The starting design was a 66-residue minibinder with three helices, modelled against malonyl CoA-acyl carrier protein transacylase from an unclassified Streptomyces. Its second helix lay across the target and supplied most of the interface. Every structure and binding outcome here is a prediction from modelled complexes, not a measurement.

Target sequence: MTSTRLALTFPGQGAQRPGMGLPWTHTPGWSVVAEVSEAAGRDIETLLLDADTATLRRTDNAQLTTFTLALVAMTELRRQHPLATFPGACAGHSLGEYSALVAAGILDPQDAVRLIMARGDAMRAACERTEGTMAAVLGLDTDRVQQVVDEIHATGGQVWLANLNSPQQTVIAGRTADVERCSQAAQRAGAVKVVALTVDGAFHTPLMAGAVEPFTAALATARFMPGHSAVVANVDARAHRGGPHWAELLRRQLTAPVRWSDTLHTLTAELACDRLMEIGPGRTLTGLAKATVPRVPRDTFSDPRTSLVPTPAV

Starting design: DDIDDIFESALSMIAGGNYDEAEAQIEFYRMIYLDDDDDDDDDSEKKAELAAFLDRLEKLVDELRR

The two are predicted to dock like this:
């Protein structure tokens, strides 16, 4: 059976909300919550049903709940549309890369949960040692944002591109004062808006270097299977089959930009996927797909009641 | 349609207390749905409606953040 034209995409944190598990509680896929909770040693059901905003915004809880809900949604999607079991390719944004690896059969859910917990702990510890933040630069192209960043570097500042999300959206991250300087410079350079993000640190930058060693230890015990679908990696925007090289790709992800706009081009041009399906909470990746590959049909599966167009037709 | 998708996305972020993300998403929607030079005249009323809607969402986010 030939690989299909469907690409599955998986969001990172940022769309979690109180009660986001409620629509899913009566679906057969909800059984995934108990499996993930046991693997995590955490009560993820309570997080998905009863936790307040402050609890869910903690990075470790946001990562676990986003991952778990994506797996519930994927299980339900596959039950309803079996052709989604073997997509043409997968990709996930930051945390969502672990969801994509599970979806592709490269990483089993138990290893994914363990790695996500280790990742969250390592990132949190790195943030405690180095004060940093992030900001979304809107309406200035990525090359121009890079030029502004280079000017800040020339003065000894510490700020980098962290997410290359679309032609019109770049996230910068670094030391708080340098992000503020870069934000002001980006506005003077023509950015329509720069939005400071309320986050614990400068993710996907060299300031996360302290997270690398402890996370590498966790990666050494994970098994990366051959899988059945390619995954486009955040760090290089290239398609990868399963295998042990994923440990190195996930290690690099901690300190390198998420190359999301290029990932969408890899999915839709090089891999010839002709339809994108975002799986998990929110619609963030669907919006980025509209901006980057507007001619490719896109759907979001974030509620079990969503009526979907069958995979071979639009 | 596009307005319904935007409404659901922004409201979900606001309900989650994700005000920075909502602010960024609102501005992103302005950029990708309110492009000026490629529209036919039939869409001008829908764009005005969307712009007014996004203005109201931005005000709501600003009020809730305070």
């Amino acid at each position: 059976m030939t690989s299909t034209r469907l690409a599955l995409t998986f969001p990172g944190q940022g769309a979690q909300r109180p009660g986001m598990g409620l629509p899913w509680t009566h679906t057969p896929g909800w059984s995934v919550v108990a499996e993930v909770s046991e693997a995590a040693g955490r009560d993820i059901e309570t997080l998905l049903l009863d936790a307040d905003t402050a609890t869910l915004r903690r990075t470790d809880n946001a990562q676990l709940t986003t991952f778990t809900l994506a797996l519930v949604a994927m299980t339900e999607l596959r039950r309803q549309h079996p052709l989604a079991t073997f997509p043409g390719a997968c990709a996930g944004h930051s945390l969502g890369e672990y969801s994509a690896l599970v979806a592709a059969g490269i990483l089993d859910p138990q290893d994914a949960v363990r790695l996500i917990m280790a990742r969250g702990d390592a990132m949190r510890a790195a943030c405690e040692r180095t004060e940093g933040t992030m900001a979304a630069v809107l309406g200035l192209d990525t090359d121009r944002v890079q030029q502004v960043v280079d000017e800040i570097h020339a003065t000894g500042g510490q700020v980098w591109l962290a997410n290359l999300n679309s032609p019109q959206q770049t996230v910068i991250a670094g030391r708080t004062a340098d992000v503020e300087r870069c934000s002001q410079a980006a506005q003077r350079a023509g950015a329509v808006k720069v939005v400071a993000l309320t986050v614990d640190g400068a993710f996907h930058t060299p300031l996360m270097a302290g997270a690398v060693e402890p996370f590498t230890a966790a990666l050494a015990t994970a098994r990366f299977m051959p899988g059945h679908s390619a995954v486009v990696a955040n760090v290089d925007a290239r398609a990868h089959r399963g295998g042990p090289h994923w440990a190195e790709l996930l290690r690099r992800q901690l300190t390198a930009p998420v190359r999301w706009s290029d990932t969408l081009h890899t999915l839709t041009a090089e891999l010839a996927c002709d339809r994108l399906m975002e799986i998990g909470p929110g619609r963030t990746l669907t919006g980025l797909a509209k901006a980057t590959v507007p001619r490719v049909p896109r759907d979001t599966f974030s509620d079990p009641r969503t009526s979907l167009v069958p995979t071979p037709a639009v | 349609d596009d307005i319904d998708d935007i409404f659901e996305s922004a409201l979900s972020m606001i309900a989650g207390g994700n005000y920075d993300e909502a602010e960024a998403q609102i501005e992103f929607y302005r950029m990708i749905y309110l492009d000026d030079d490629d529209d036919d005249d039939d869409d001008s009323e829908k764009k005005a409606e969307l712009a007014a809607f996004l203005d109201r969402l931005e005000k709501l986010v600003d009020e809730l953040r305070r």

Along that second helix, the binder's A24, F28, M31 and I32 covered a largely nonpolar stretch that included the target's V195, L288, L138 and A291. Charged and polar contacts surrounded it. The binder's E23 and E58 formed salt bridges with target K193, its D5 paired with target R283, and its N18 and E21 engaged target R57.

## Mutant 1: E23P and E27R

Together, E23P and E27R were computed to be unfavorable. Both binder glutamates had rested against target K193, with E23 forming a salt bridge, and the mutant could not be placed reliably on the target. Proline tends to disrupt a helix, and arginine would bring a positive charge toward the lysine, so either could have been responsible.

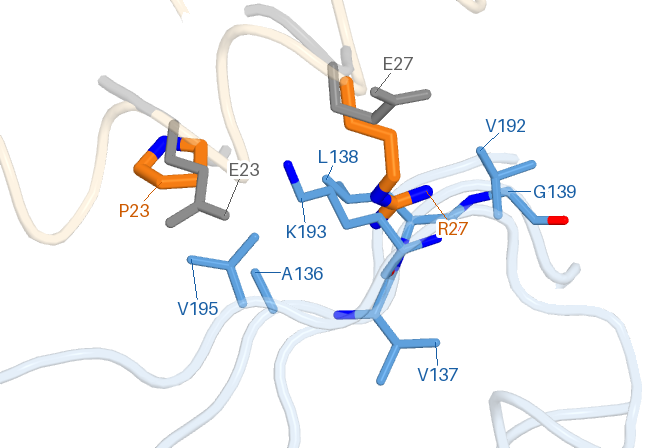
E23P and E27R, laid onto the earlier design's pose near target L138, K193 and V195, with old side chains gray, new ones orange and target residues blue. Here and below, any dashes link polar atoms that lie close in one sampled model; the text counts only contacts that most of the models share.

## Mutant 2: D40R

D40R was computed to be neutral, and the starting design was retained. This binder loop position made no lasting contact with the target as either aspartate or arginine, which probably explains why reversing its charge mattered so little.

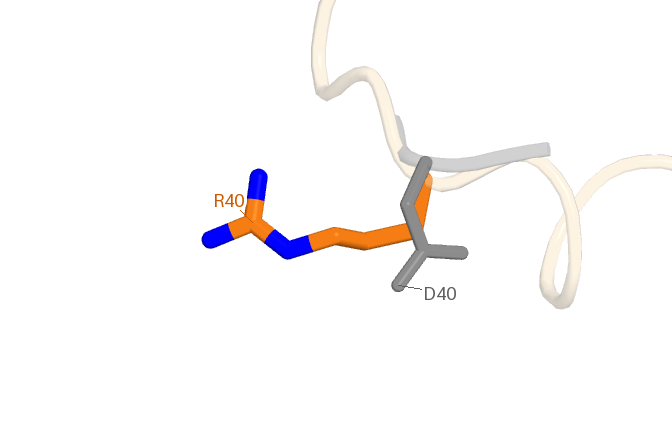
D40R, with the old binder laid onto the new pose and no target residue near enough to draw.

## Mutant 3: M31E and K46R

The pairing of M31E with K46R was computed to be unfavorable. The binder's M31 had nestled against target L138, G139 and Q168, whereas K46, in the third helix, had no steady partner there. The mutant's pose was uncertain. Putting a charge where methionine had covered a leucine is the likelier problem, although the mutations were not tested separately.

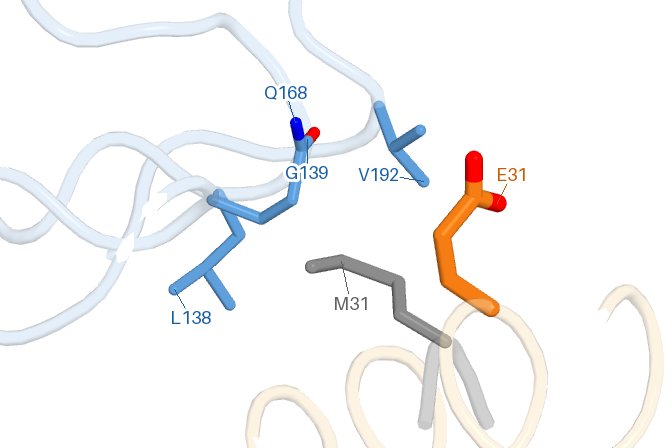
M31E beside target L138, G139, Q168 and V192.

## Mutant 4: Q25D

Q25D was computed to be favorable, and this mutant became the best design so far. Neither glutamine nor aspartate at this second-helix position held a steady contact with the target. Elsewhere, binder A15 came to rest against target R17. Any benefit may have been indirect, since the mutated residue's own contacts do not explain it.

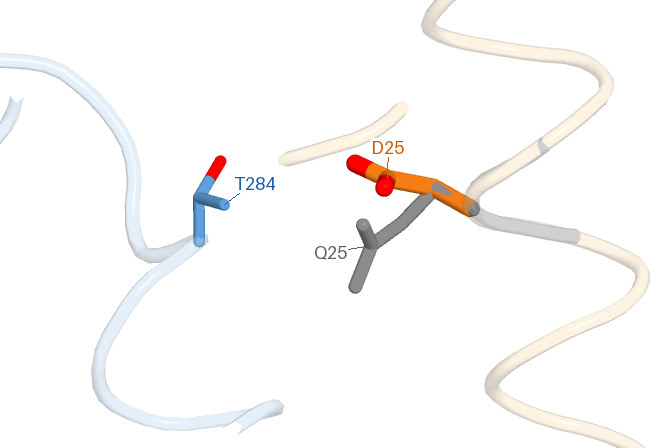
Q25D with target T284 nearby.

## Mutant 5: E23D and E58D

Combining E23D and E58D was computed to be strongly unfavorable. Both binder glutamates had formed salt bridges with target K193, and once they were shortened, no dependable pose emerged. Aspartate keeps the negative charge but has one less carbon, so reaching the lysine may matter as much as complementing its charge.

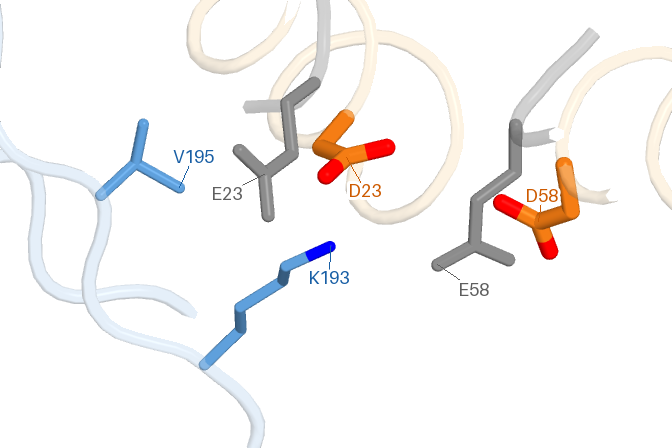
E23D and E58D near target K193 and V195.

## Mutant 6: A24I and D40R

A24I with D40R was computed to be strongly favorable, and both were carried forward. In the binder's second helix, A24 had touched only target V195, while isoleucine also reached A136 and L138. R40 again had no steady target contact. Because D40R alone had made little difference earlier, the gain most likely came from the larger hydrophobic side chain filling a nonpolar hollow.

The edges also shifted. Binder M13 met target A15 and binder E21 met target G14, while binder D5 lost its salt bridge to target R283 and binder A15 left target R17.

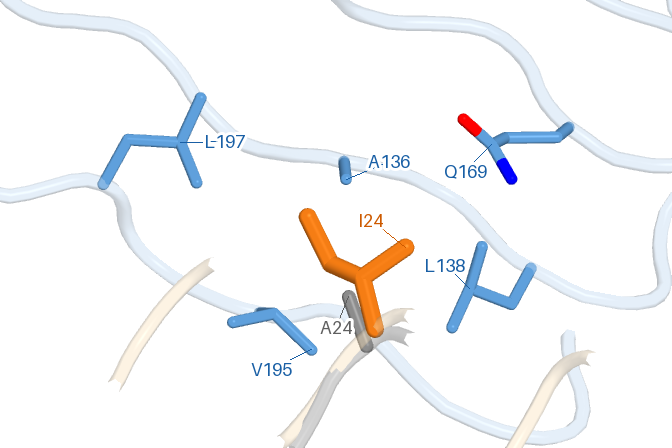
A24I among target A136, L138, Q169, V195 and L197.

## Mutant 7: G16H and Y33D

For G16H plus Y33D, the computed outcome was strongly unfavorable. The binder's G16, at the end of the first helix, had lightly brushed target Q16, R17, P18, T53 and R57, and its Y33 had leaned on target K290. The mutant's position could not be predicted with confidence. Histidine may have crowded a spot suited to glycine, or the loss of the aromatic ring may have outweighed any attraction between aspartate and lysine.

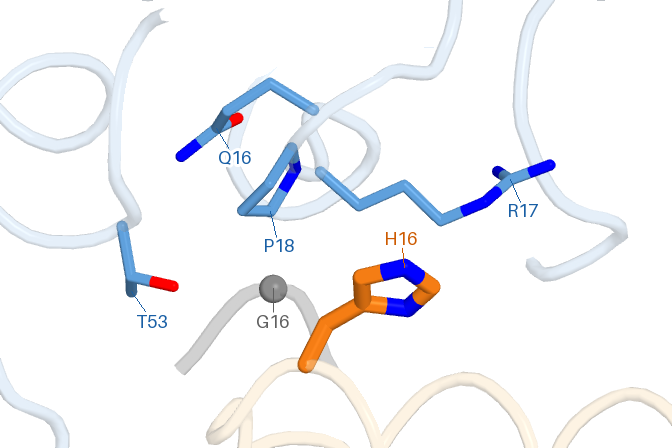
G16H next to target Q16, R17, P18 and T53.

## Mutant 8: D2E and S12G

D2E and S12G, both in the first helix, were together computed to be favorable and joined the best design so far. Binder D2 had lacked a steady partner, but the longer glutamate formed salt bridges with target R283 and R298. Position 12 only grazed target R17 before and after.

Binder Y29 also gained a hydrogen bond to target R283, and binder N18 settled against target G14, while binder M13 left target A15. The glutamate's extra reach is a plausible explanation, though it was not tested alone.

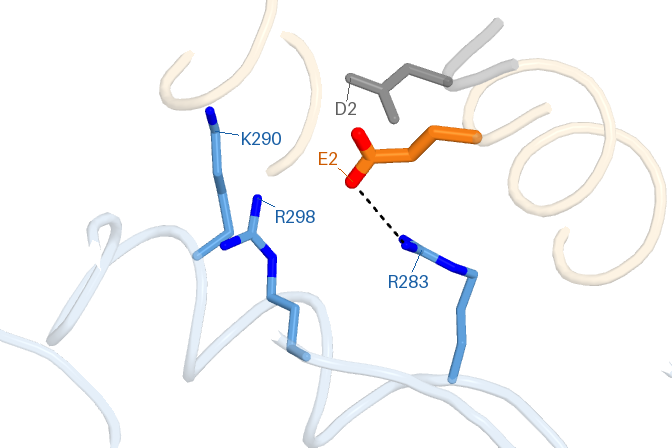
D2E near target R283, K290 and R298.

## Mutant 9: E23D and F28Y

E23D alongside F28Y was computed to be unfavorable. The binder's D23 still touched target V195 but no longer reached K193. Its Y28 added a hydrogen bond to target S166 while giving up the phenylalanine's contact with A291, and its I32 slipped off target G287. That hydrogen bond, and new contacts from binder A15 and M31, apparently did not make up for the lost salt bridge and altered packing.

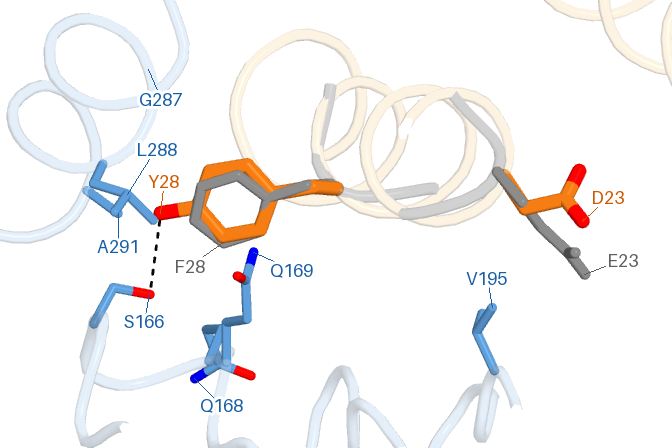
F28Y and E23D, with target S166, Q169, V195, L288 and A291 among the residues drawn.

## Mutant 10: E23I and I32V

The mutant carrying E23I and I32V was computed to be unfavorable. Isoleucine at binder position 23 still lay against target K193 and V195 but could not form a salt bridge. The smaller V32 kept target K290 and A291 and lost G287, and binder Y29 lost its hydrogen bond to target R283. Gains elsewhere, including a salt bridge from binder D36 to target K290, seem not to have compensated.

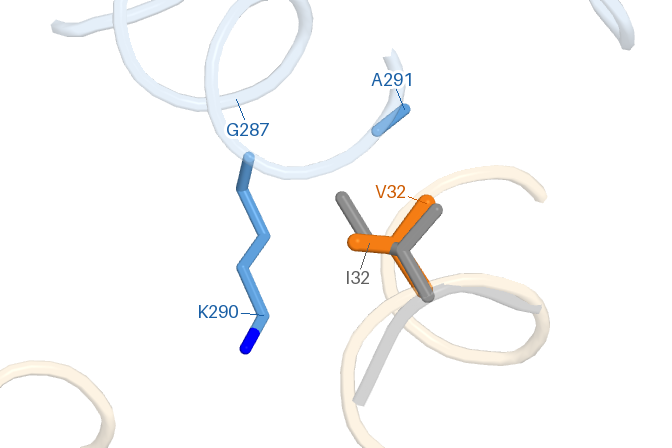
I32V beside target G287, K290 and A291.

## Mutant 11: G17E and D42L

Two loop mutations, G17E and D42L, were computed to be favorable and were both kept. Binder G17 had only skimmed target T53 and R57. Glutamate lay against T53 and hydrogen-bonded to it, with a backbone hydrogen bond to R57 as well. Position 42 had no steady target contact in either form.

In addition, binder Y33 hydrogen-bonded to target R283, binder D39 paired with target K290, and binder M13 returned to target A15, while binder N18 stopped packing against target G14. Better anchoring through E17 is a reasonable inference, but an indirect effect of L42 cannot be excluded.

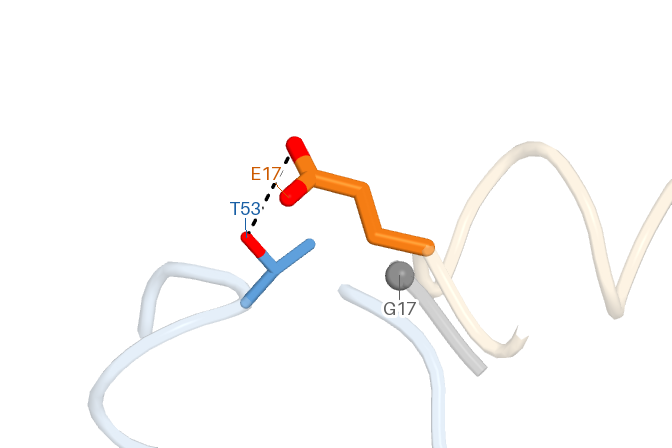
G17E next to target T53.

## Mutant 12: I6F and I32V

I6F combined with I32V was computed to be strongly unfavorable. In the first helix, binder I6 had rested against target R283, which phenylalanine hardly reached, and V32 again lost target G287. Despite some new contacts, binder Y29 and Y33 lost their hydrogen bonds to R283, and binder I24 came away from target L138. The pair appears to have unsettled both the nonpolar center and the network around the arginine.

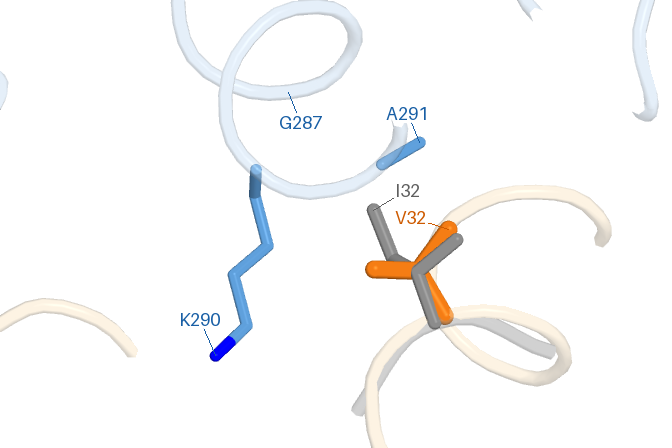
I32V with target G287, K290 and A291.

## Mutant 13: I6F and D62N

With D62N as its partner, I6F was computed to be unfavorable. Binder F6 again made only slight contact with target R283, and position 62, in the third helix, had no steady contact before or after. Binder E2 lost its salt bridge to R283, binder M13 left target A15, and binder E17 lost its backbone bond to target R57. Both I6F mutants thus loosened contacts with R283, suggesting that the ring fits there less well than isoleucine.

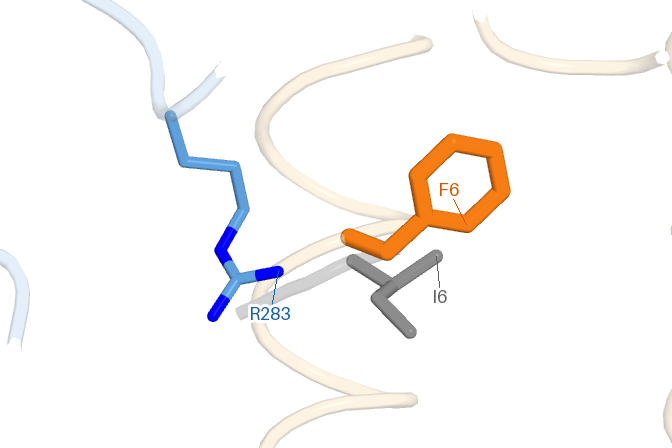
I6F beside target R283.

## Mutant 14: G12K

G12K was computed to make little difference and was not adopted. Where the binder's glycine had grazed target R17, lysine lay against it, bringing two positive charges close together. The added packing and the repulsion may have roughly cancelled.

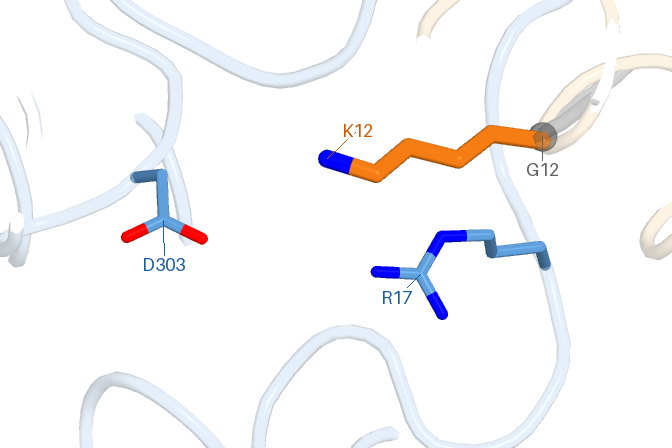
G12K near target R17 and D303.

## Mutant 15: D20A and E21N

The computed effect of D20A with E21N was about neutral, so neither was kept. Binder A20 stayed against target L197 but lost the aspartate's hydrogen bonds to T198. N21 replaced the glutamate's packing against target G14 with a hydrogen bond to that residue's backbone. Meanwhile, target R57 exchanged a hydrogen bond from binder N18 for a salt bridge with binder E17. This polar edge seems able to trade one set of contacts for another.

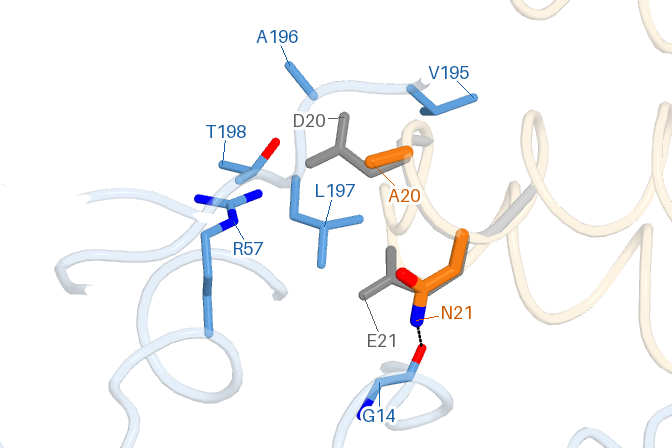
D20A and E21N near target G14, R57, L197 and T198.

## Mutant 16: E23Q and Y33K

E23Q and Y33K together were computed to be strongly unfavorable. Binder Q23 preserved the packing against target K193 and V195 but, being uncharged, lost the salt bridge. Binder K33 gave up the tyrosine's hydrogen bond to target R283 and put a positive charge beside target K290. Binder E2 also lost its salt bridges, and binder I6 left R283. Removing an acid and adding a base probably both clashed with this positively charged rim, though their shares are unknown.

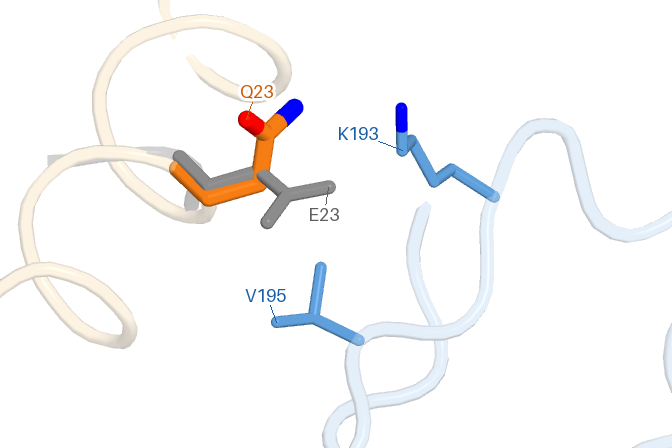
E23Q beside target K193 and V195.

## What the target wants

The best design overall was mutant 11, which carried D2E, S12G, G17E, A24I, Q25D, D40R and D42L. It was computed to be far more favorable than the starting design, with a confidently predicted interface.

Final design: DEIDDIFESALGMIAGENYDEAEIDIEFYRMIYLDDDDDRDLDSEKKAELAAFLDRLEKLVDELRR

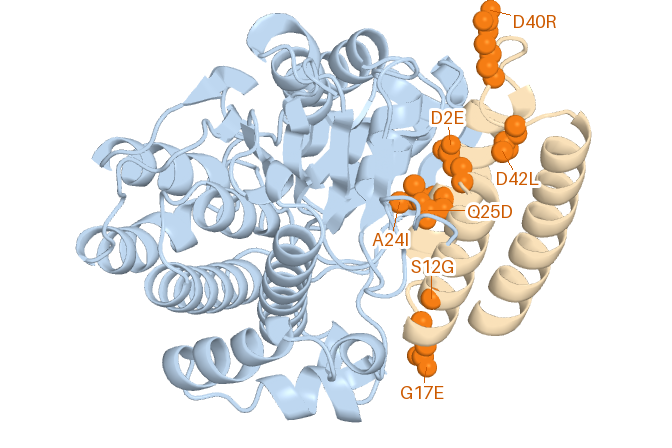
The final complex, with the target pale blue, the binder pale orange and side chains that differ from the start as orange spheres.

The predictions favor a hydrophobic face on the binder's second helix. The clearest case is isoleucine at position 24, against target A136, L138 and V195. Binder F28, M31 and I32 extend that face toward target L288, G139 and A291, and mutants that made these residues more polar or smaller fared worse, always in company with another mutation.

Around that face, the predictions favor acids long enough to reach the target's basic residues: binder E23 for K193, and binder E2 for R283 and R298. Every mutant that replaced E23 was unfavorable, although none changed it alone. Target R283 also appears to suit the binder's I6 and the tyrosines at 29 and 33, while binder E17 and N18 hold the edge at target T53 and R57.

The predictions argue against shortening or neutralizing binder E23, placing positive charge beside target K193 or K290, using phenylalanine at binder position 6, and possibly adding bulk at position 16. Binder positions 12 and 40, and 20 and 21 as a pair, looked more tolerant of change.